Researcher: The surface this antibody Fv covers is mostly β-strand, with a short acidic loop and part of a helix alongside. It belongs to a DUF6894 domain-containing protein from Alphaproteobacteria.

The target sequence is: MPHYHLNIYNGHGDTPDAEGRDFPDQAAAHEQAIAGIRSMLSEEALTGAIDLCGRIEIVADDGAIVAVVPFSDAVAIRSPHPPA

The starting Fv is: VH: EVQLVESGGGLVQPGGSLRLSCATSGYLSSGYKIHWVRQAPGKGLEWVASIYLKNDHTNYNQRFKGRFTISLDKSKRTAYLQMNSLRAEDTAVYYCASSLTVYFDYWGQGTLVTVSS VL: DIQMTQSPSSLSASVGDRVTITCRASQSPNEYSAMVVHWYQQKPGKAPKVLISYNSDLQSGVPSRFSGSGSGTDFTLTISSLQPEDFATYYCQHWLDNVVTFGQGTKVEIK

Predicted complex (target, then binder):
């Protein structure tokens, strides 16, 4: 099972995942990254803001960055538009 | 605050060897990598090799694997590029650069290597 | 491997002009990663300097006339009002896994 670290980078700095964890595959790590982003955005929304300026980077033990997952990939935003 | 200083460039004959040094100062966390990136006269940038500060894991551009070796002396805070079997096409400015993620945030000023008879 | 192709290879423009440089990736990365591109400025005899990271993040100290955009495989660096100090070569760059790729560069000359 590959071992990955899910490191968070946003406008307030970085939050490294020092220990990491084992995942069945990269798809599972990506799913966890998406879930983590949604959890963080949900908490932020409770205070009246959503800041999509951030990402999770999925890093293997050898330092290879196997994925960049922007916060904007975790959610879909629909804006209202004026009537026709 | 972070500075990278390359040294060891110069004139060398084809088939010769040269070791470049990259002295680092300032704080680089263990998540950083140190790289060599080269640029032939009038040409673009070409990544050569990297070393991961956390565990010394190395990666190479396949064009140079076997001839070039990156290493790190943590006590001297210095990365090295050992270049063997040099050819005229290896003539370039060699930059030391650092990265935390997927772009190069700090660069040295480069050291010129000239491979010529 | 992903190839990064810049267009144009060179351009000549007047002070005050809007300049657009494009960078195209030959393919998307794997389905679990976004495509992100970084932009560098290099003046003659100097090391490159990162201007924009992650498609659009302007680096500290970089003038606001520089901006980046793009998605998918097509990315753009824009200089909204060209200044004399913007004479330089600009590079795009992509990196995933252990593969670091630069575009071939775009030389910007002031008329």
């Amino acid at each position: 099972m590959p071992h990955y670290h899910l490191n968070i980078y946003n406008g307030h700095g970085d939050t490294p995942d020092a220990e990491g964890r084992d995942f069945p595959d990269q798809a599972a790590a990506h799913e966890q990254a998406i879930a983590g982003i949604r959890s963080m955005l949900s908490e932020e929304a409770l205070t009246g803001a959503i800041d999509l300026c951030g990402r999770i980077e999925i890093v293997a033990d050898d330092g290879a960055i196997v994925a960049v997952v922007p916060f904007s990939d975790a959610v879909a935003i629909r804006s209202p538009h004026p009537p026709a | 605050e972070v500075q990278l200083v390359e040294s060891g460039g110069g004139l060398v004959q084809p088939g010769g060897s040269l070791r470049l040094s990259c002295a680092t100062s300032g704080y680089l966390s263990s998540g950083y990598k140190i790289h060599w990136v080269r640029q032939a006269p009038g040409k673009g940038l070409e990544w050569v090799a990297s070393i991961y500060l956390k565990n010394d894991h190395t990666n190479y551009n396949q064009r140079f694997k076997g001839r070039f070796t990156i290493s790190l002396d943590k006590s001297k805070r210095t990365a090295y590029l050992q270049m063997n079997s040099l050819r005229a096409e290896d003539t370039a400015v060699y930059y030391c650069a650092s990265s935390l993620t997927v772009y190069f945030d700090y660069w040295g000023q480069g050291t010129l290597v000239t491979v010529s008879s | 491997d992903i190839q990064m192709t810049q267009s144009p290879s060179s351009l000549s423009a007047s002070v005050g002009d809007r300049v657009t440089i494009t960078c195209r990736a030959s393919q998307s990365p794997n389905e679990y990663s976004a495509m992100v591109v970084h932009w560098y400025q290099q003046k003659p005899g100097k090391a490159p300097k990162v201007l924009i990271s992650y498609n659009s993040d302007l680096q500290s100290g970089v003038p606001s006339r520089f901006s980046g955009s793009g998605s998918g495989t097509d990315f753009t660096l824009t200089i909204s009002s060209l200044q004399p100090e913007d004479f330089a070569t600009y590079y795009c760059q992509h990196w995933l896994d252990n593969v670091v790729t630069f575009g071939q560069g775009t030389k910007v000359e002031i008329k």

How do they fit together?

Modeller: All the structures here are modelled, so every effect on binding is a prediction, not a measurement. Numbering is sequential along each chain. The heavy chain meets the target's loop and strands around D61 to I65, plus Y9 and E57. The light chain follows target I65 to P70 and reaches R55, E57 and the helix at Q26, A27 and H30. This design is the first parent, the best so far against which a variant is compared.

Researcher: What does light-chain A34E, in CDR-L1, do?

Modeller: It is predicted to be strongly deleterious. The alanine hydrogen-bonds backbone to backbone with target V68 and rests against P70. With glutamate there is no reliable bound model, perhaps because a long, charged side chain fits poorly so close to the strand.

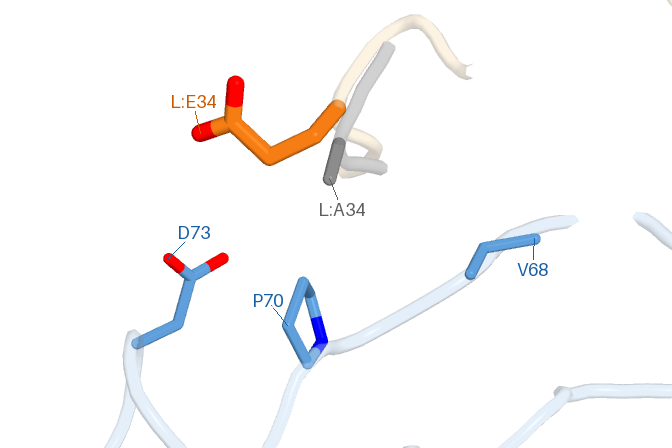
Light-chain A34E near target V68, P70 and D73, with the old side chain gray, the new one orange and target residues blue. Here and below, any dashes link polar atoms that lie close in one sampled model; a bond that most other predictions lack is treated as absent in the text.

Researcher: And heavy-chain N55K+V102M?

Modeller: The pair comes out behind in the prediction. In CDR-H2, the asparagine hydrogen-bonds to the backbone of target D61, while the CDR-H3 valine lies against target I65. Both new side chains are longer and might overrun these close contacts, but the variant's placement is uncertain and neither can be singled out.

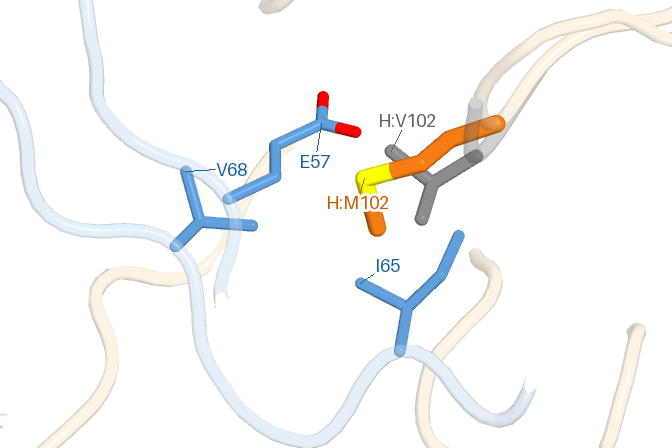
Heavy-chain V102M with target E57, I65 and V68.

Researcher: How about light-chain E31P?

Modeller: That is a predicted loss. Neither residue at this CDR-L1 position keeps a lasting hold on the target, so contacts don't explain it.

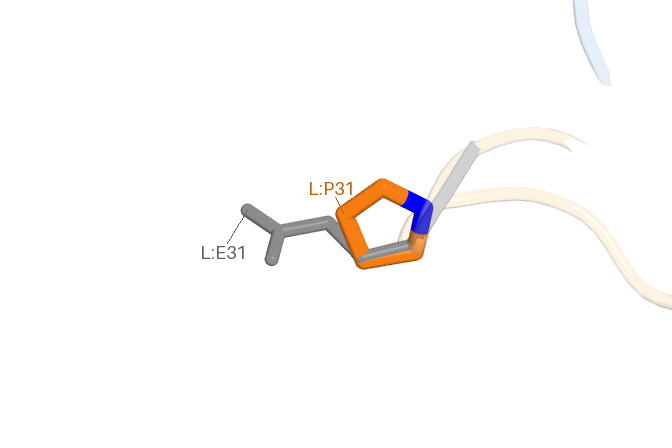
Light-chain E31P, with no target residue near enough to draw.

Researcher: What happens with heavy-chain H57L + light-chain N98Q?

Modeller: They are predicted to diminish binding sharply. The CDR-H2 histidine sits against target D62, and the CDR-L3 asparagine only grazes target A64. The variant has no trustworthy pose. Leucine may be a poor neighbor for a carboxylate, though the longer glutamine could also contribute.

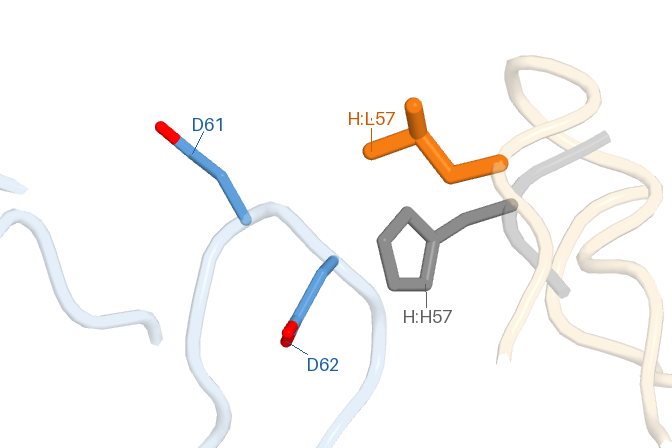
Heavy-chain H57L beside target D61 and D62.

Researcher: What about light-chain Y54V+D97K?

Modeller: The prediction puts it far behind. The CDR-L2 tyrosine hydrogen-bonds to target R55 and E57 and leans on R55 and V68. Valine cannot make those side-chain bonds. The CDR-L3 aspartate binds target I65 backbone to backbone, which lysine could do in principle, but its charge is reversed. No dependable complex emerges to separate the effects.

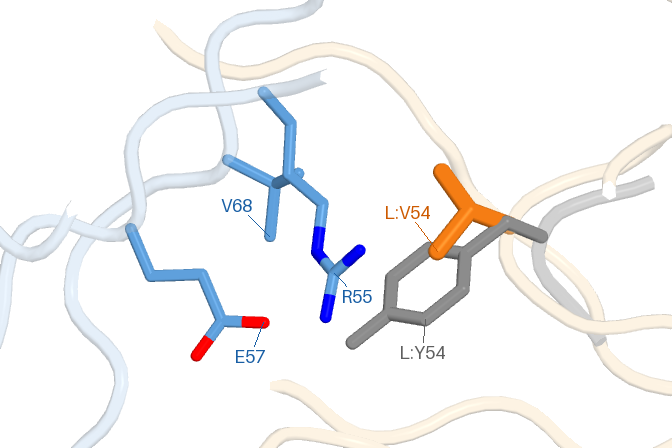
Light-chain Y54V with target R55, E57 and V68.

Researcher: How does heavy-chain Y52F + light-chain A34P+M35N+Q59E fare?

Modeller: A large loss is predicted, with the binding geometry unresolved. The CDR-H2 tyrosine covers target D62 and G63, whereas the CDR-L1 methionine and CDR-L2 glutamine make no persistent contact. Proline is one suspect, since it lacks the backbone NH that light-chain A34 can offer target V68.

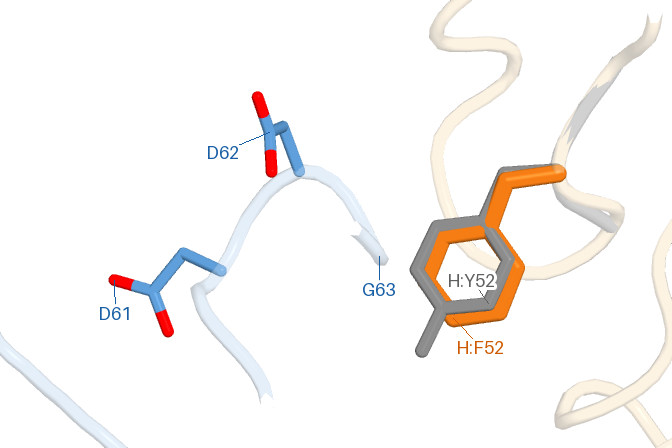
Heavy-chain Y52F, overlaid on the parent's pose, with target D61, D62 and G63.

Researcher: And heavy-chain S30D+F104L, in CDR-H1 and CDR-H3?

Modeller: This is predicted to be beneficial, and it becomes the parent. Neither position steadily touches the target before or after. Elsewhere, light-chain W95 now meets target I65 and light-chain N98 hydrogen-bonds to the backbone of target A64, while light-chain L96 leaves target A67. That suggests an indirect resettling of CDR-L3, which could stem from either replacement.

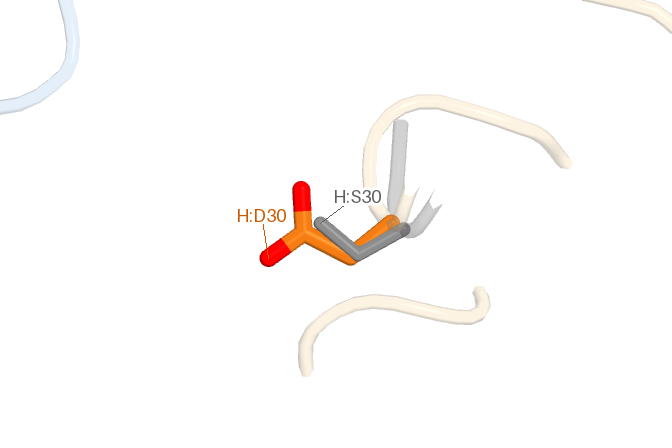
Heavy-chain S30D, with no target residue within drawing range.

Researcher: What does heavy-chain V102T do?

Modeller: It is predicted to boost binding and is carried forward. Threonine keeps valine's branched shape and its contact with target I65, but adds a hydroxyl. Light-chain W95 also gains a hydrogen bond to the target's I65 backbone and contact with V68. The benefit may lie in how the neighbors settle, as the hydroxyl shows no bond to the target.

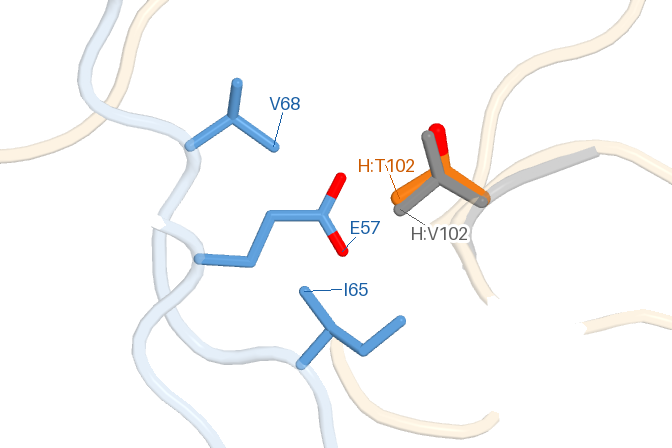
Heavy-chain V102T among target E57, I65 and V68.

Researcher: What comes of heavy-chain G31D + light-chain E31P+W95G+N98H?

Modeller: It comes out ahead in the prediction, and the whole set enters the parent. Glycine gives up the tryptophan's contacts with target I65 and V68, but light-chain L96 now lies along target I65, V66 and A67. Histidine trades the asparagine's bond to the target's A64 backbone for one to D62, and covers D62, G63 and A64. Removing the bulky ring may let CDR-L3 sit closer. Position 31 stays out of steady contact in both chains. No single replacement can be credited, and light-chain E31P was a predicted loss alone in the starting design.

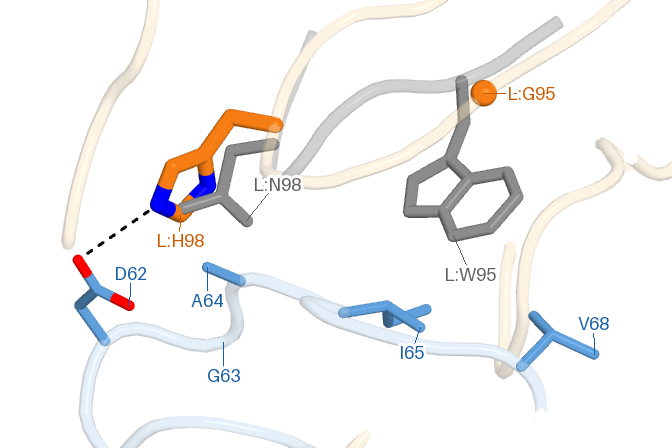
Light-chain N98H and W95G with target D62, G63, A64, I65 and V68.

Researcher: How about heavy-chain Y52E+L100F+T101V + light-chain S33D?

Modeller: The set is predicted to be highly deleterious, and no convincing pose forms. In CDR-H3, the leucine skims target Y9, D14 and I65, and the threonine rests on Y9 and E57. The CDR-L1 serine touches target A67 and hydrogen-bonds to the V68 backbone. Aspartate might disrupt that bond, and glutamate in place of the tyrosine could repel target D62.

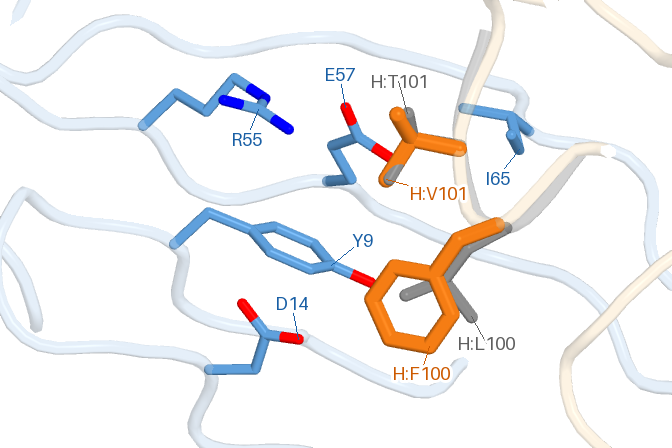
Heavy-chain T101V and L100F, overlaid on the parent's pose, with target Y9, D14, R55, E57 and I65.

Researcher: And heavy-chain N55D + light-chain Y32H+S33R+D97L?

Modeller: Binding is predicted to diminish greatly. The parent uses all these positions: the asparagine at target D61, the CDR-L1 tyrosine across target Q26, A27 and H30, and the serine and aspartate along the target strand. The new contacts cannot be read reliably. Plausibly, the new aspartate clashes in charge with the acidic loop, or arginine is too large for the serine's place.

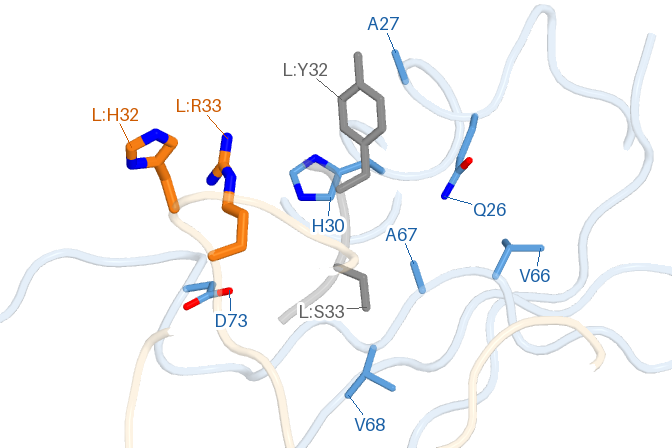
Light-chain S33R and Y32H, overlaid on the parent's pose, with target Q26, A27, H30, V66, A67, V68 and D73.

Researcher: What about heavy-chain K33L+N55K + light-chain S33W+H98N?

Modeller: It falls far behind in the prediction, without a credible docked structure. The CDR-H1 lysine hydrogen-bonds to the backbone of target G63, which leucine's side chain cannot do. The parent's hydrogen bonds to target D61, D62 and V68 are also at risk, and tryptophan may crowd the strand. Any of these could matter.

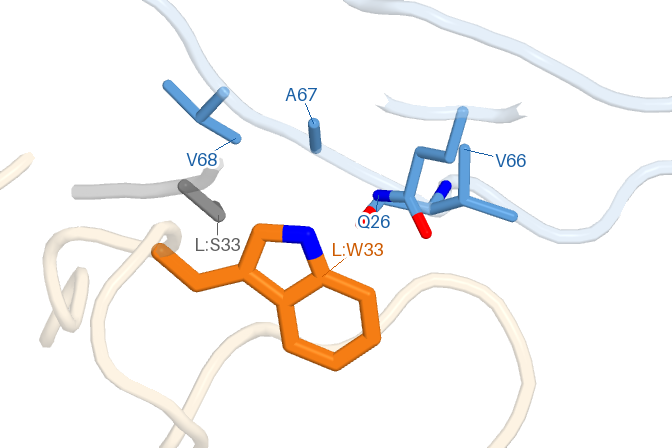
Light-chain S33W, overlaid on the parent's pose, with target Q26, V66, A67 and V68.

Researcher: How does heavy-chain Y52A+H57Y+L100F+T101K do?

Modeller: It gives a large predicted loss. Alanine loses the tyrosine's contact with target D62 and G63, the new tyrosine only brushes D62, and phenylalanine finds no stable partner. The new lysine keeps contact with target Y9 but not E57, and brings positive charge near R55. Heavy-chain K33 also stops nestling against target G63. A looser grip on the loop and charge repulsion probably combine.

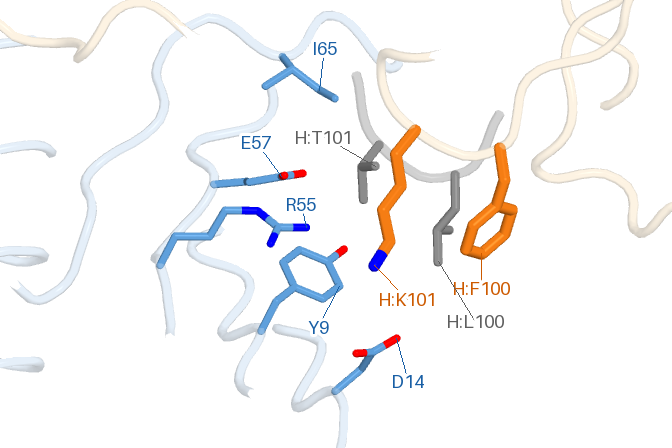
Heavy-chain T101K and L100F with target Y9, D14, R55, E57 and I65.

Researcher: And light-chain Y54H?

Modeller: It is predicted to be neutral, so the parent keeps tyrosine. Histidine still hydrogen-bonds to target R55 and E57 and lies against R55, but no longer reaches V68. The polar contacts therefore seem to matter more here than the one with V68.

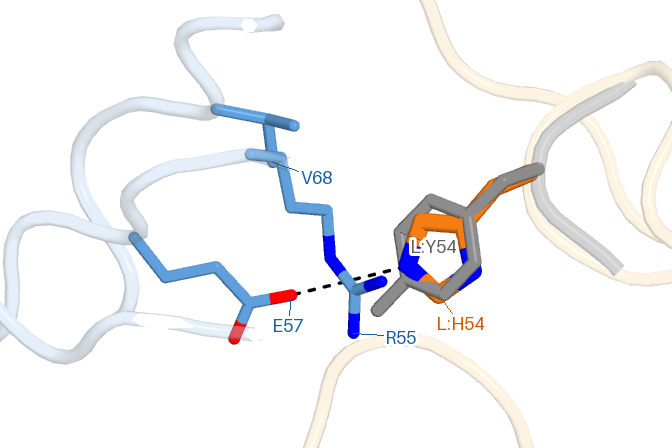
Light-chain Y54H with target R55, E57 and V68.

Researcher: What happens with heavy-chain T102I + light-chain Y32D?

Modeller: The prediction shows a steep loss. Isoleucine still meets target I65. Aspartate retains target A27 and H30 but loses Q26, and light-chain L96 slips off target I65 and A67. Less cover on the helix, or extra bulk beside I65, could be responsible.

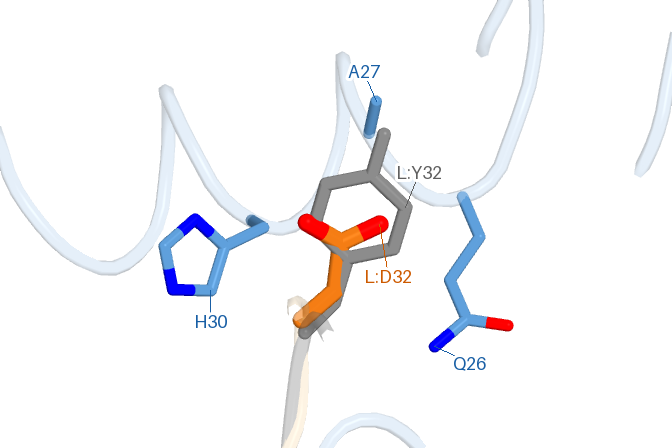
Light-chain Y32D against target Q26, A27 and H30.

Researcher: What about heavy-chain K33L + light-chain H98V?

Modeller: They are predicted to be strongly deleterious. Leucine loses the hydrogen bond to target G63 and hardly reaches it. Valine loses the bond to target D62 and keeps only a glancing contact with A64. This loop appears to favor polar partners, though each replacement's share is unknown.

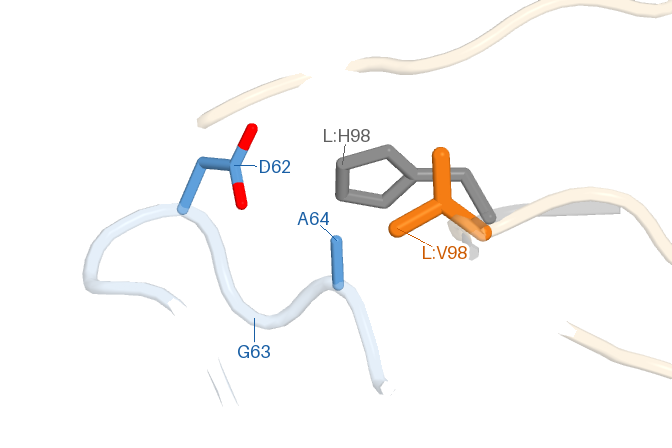
Light-chain H98V with target D62, G63 and A64.

Researcher: Which design is best overall?

Modeller: The one with heavy-chain S30D+G31D+V102T+F104L + light-chain E31P+W95G+N98H. It is predicted to bind far better than the start, with a confidently modelled interface in which light-chain N30 also hydrogen-bonds to target Q26 and the V66 backbone.

Its sequence is: VH: EVQLVESGGGLVQPGGSLRLSCATSGYLSDDYKIHWVRQAPGKGLEWVASIYLKNDHTNYNQRFKGRFTISLDKSKRTAYLQMNSLRAEDTAVYYCASSLTTYLDYWGQGTLVTVSS VL: DIQMTQSPSSLSASVGDRVTITCRASQSPNPYSAMVVHWYQQKPGKAPKVLISYNSDLQSGVPSRFSGSGSGTDFTLTISSLQPEDFATYYCQHGLDHVVTFGQGTKVEIK

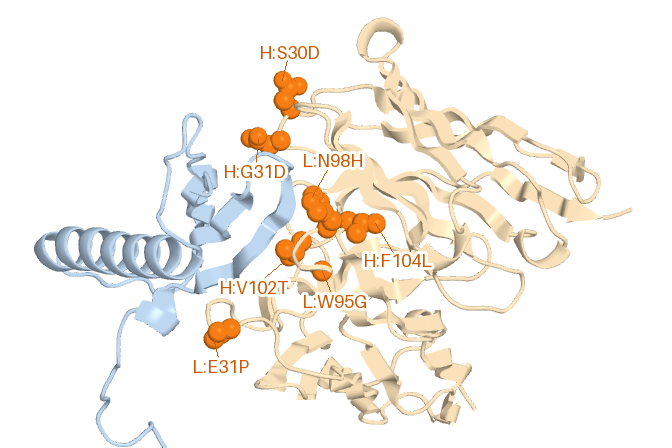
The final complex, with the target pale blue, the binder pale orange and side chains that differ from the start as orange spheres.

Researcher: So what does this target want from a binder?

Modeller: At the target's D61 to G63 stretch, the predictions favor hydrogen-bonding side chains, as in heavy-chain K33 and N55 and light-chain H98, with the rings of heavy-chain Y52 and H57 as cover. Along target I65 to P70, they favor backbone bonds from light-chain A34 and D97, small residues at light-chain 33 and 34, nonpolar contact from light-chain L96 and V36, and threonine at heavy-chain 102. Target R55 and E57 suit a polar ring at light-chain 54, and the helix suits tyrosine at light-chain 32.

They disfavor bulk or charge tight against that strand, aliphatic or acidic replacements facing the acidic loop, and lysine at heavy-chain 101 near target R55. Most of those cautions come from combined replacements, so they are less certain for any one position.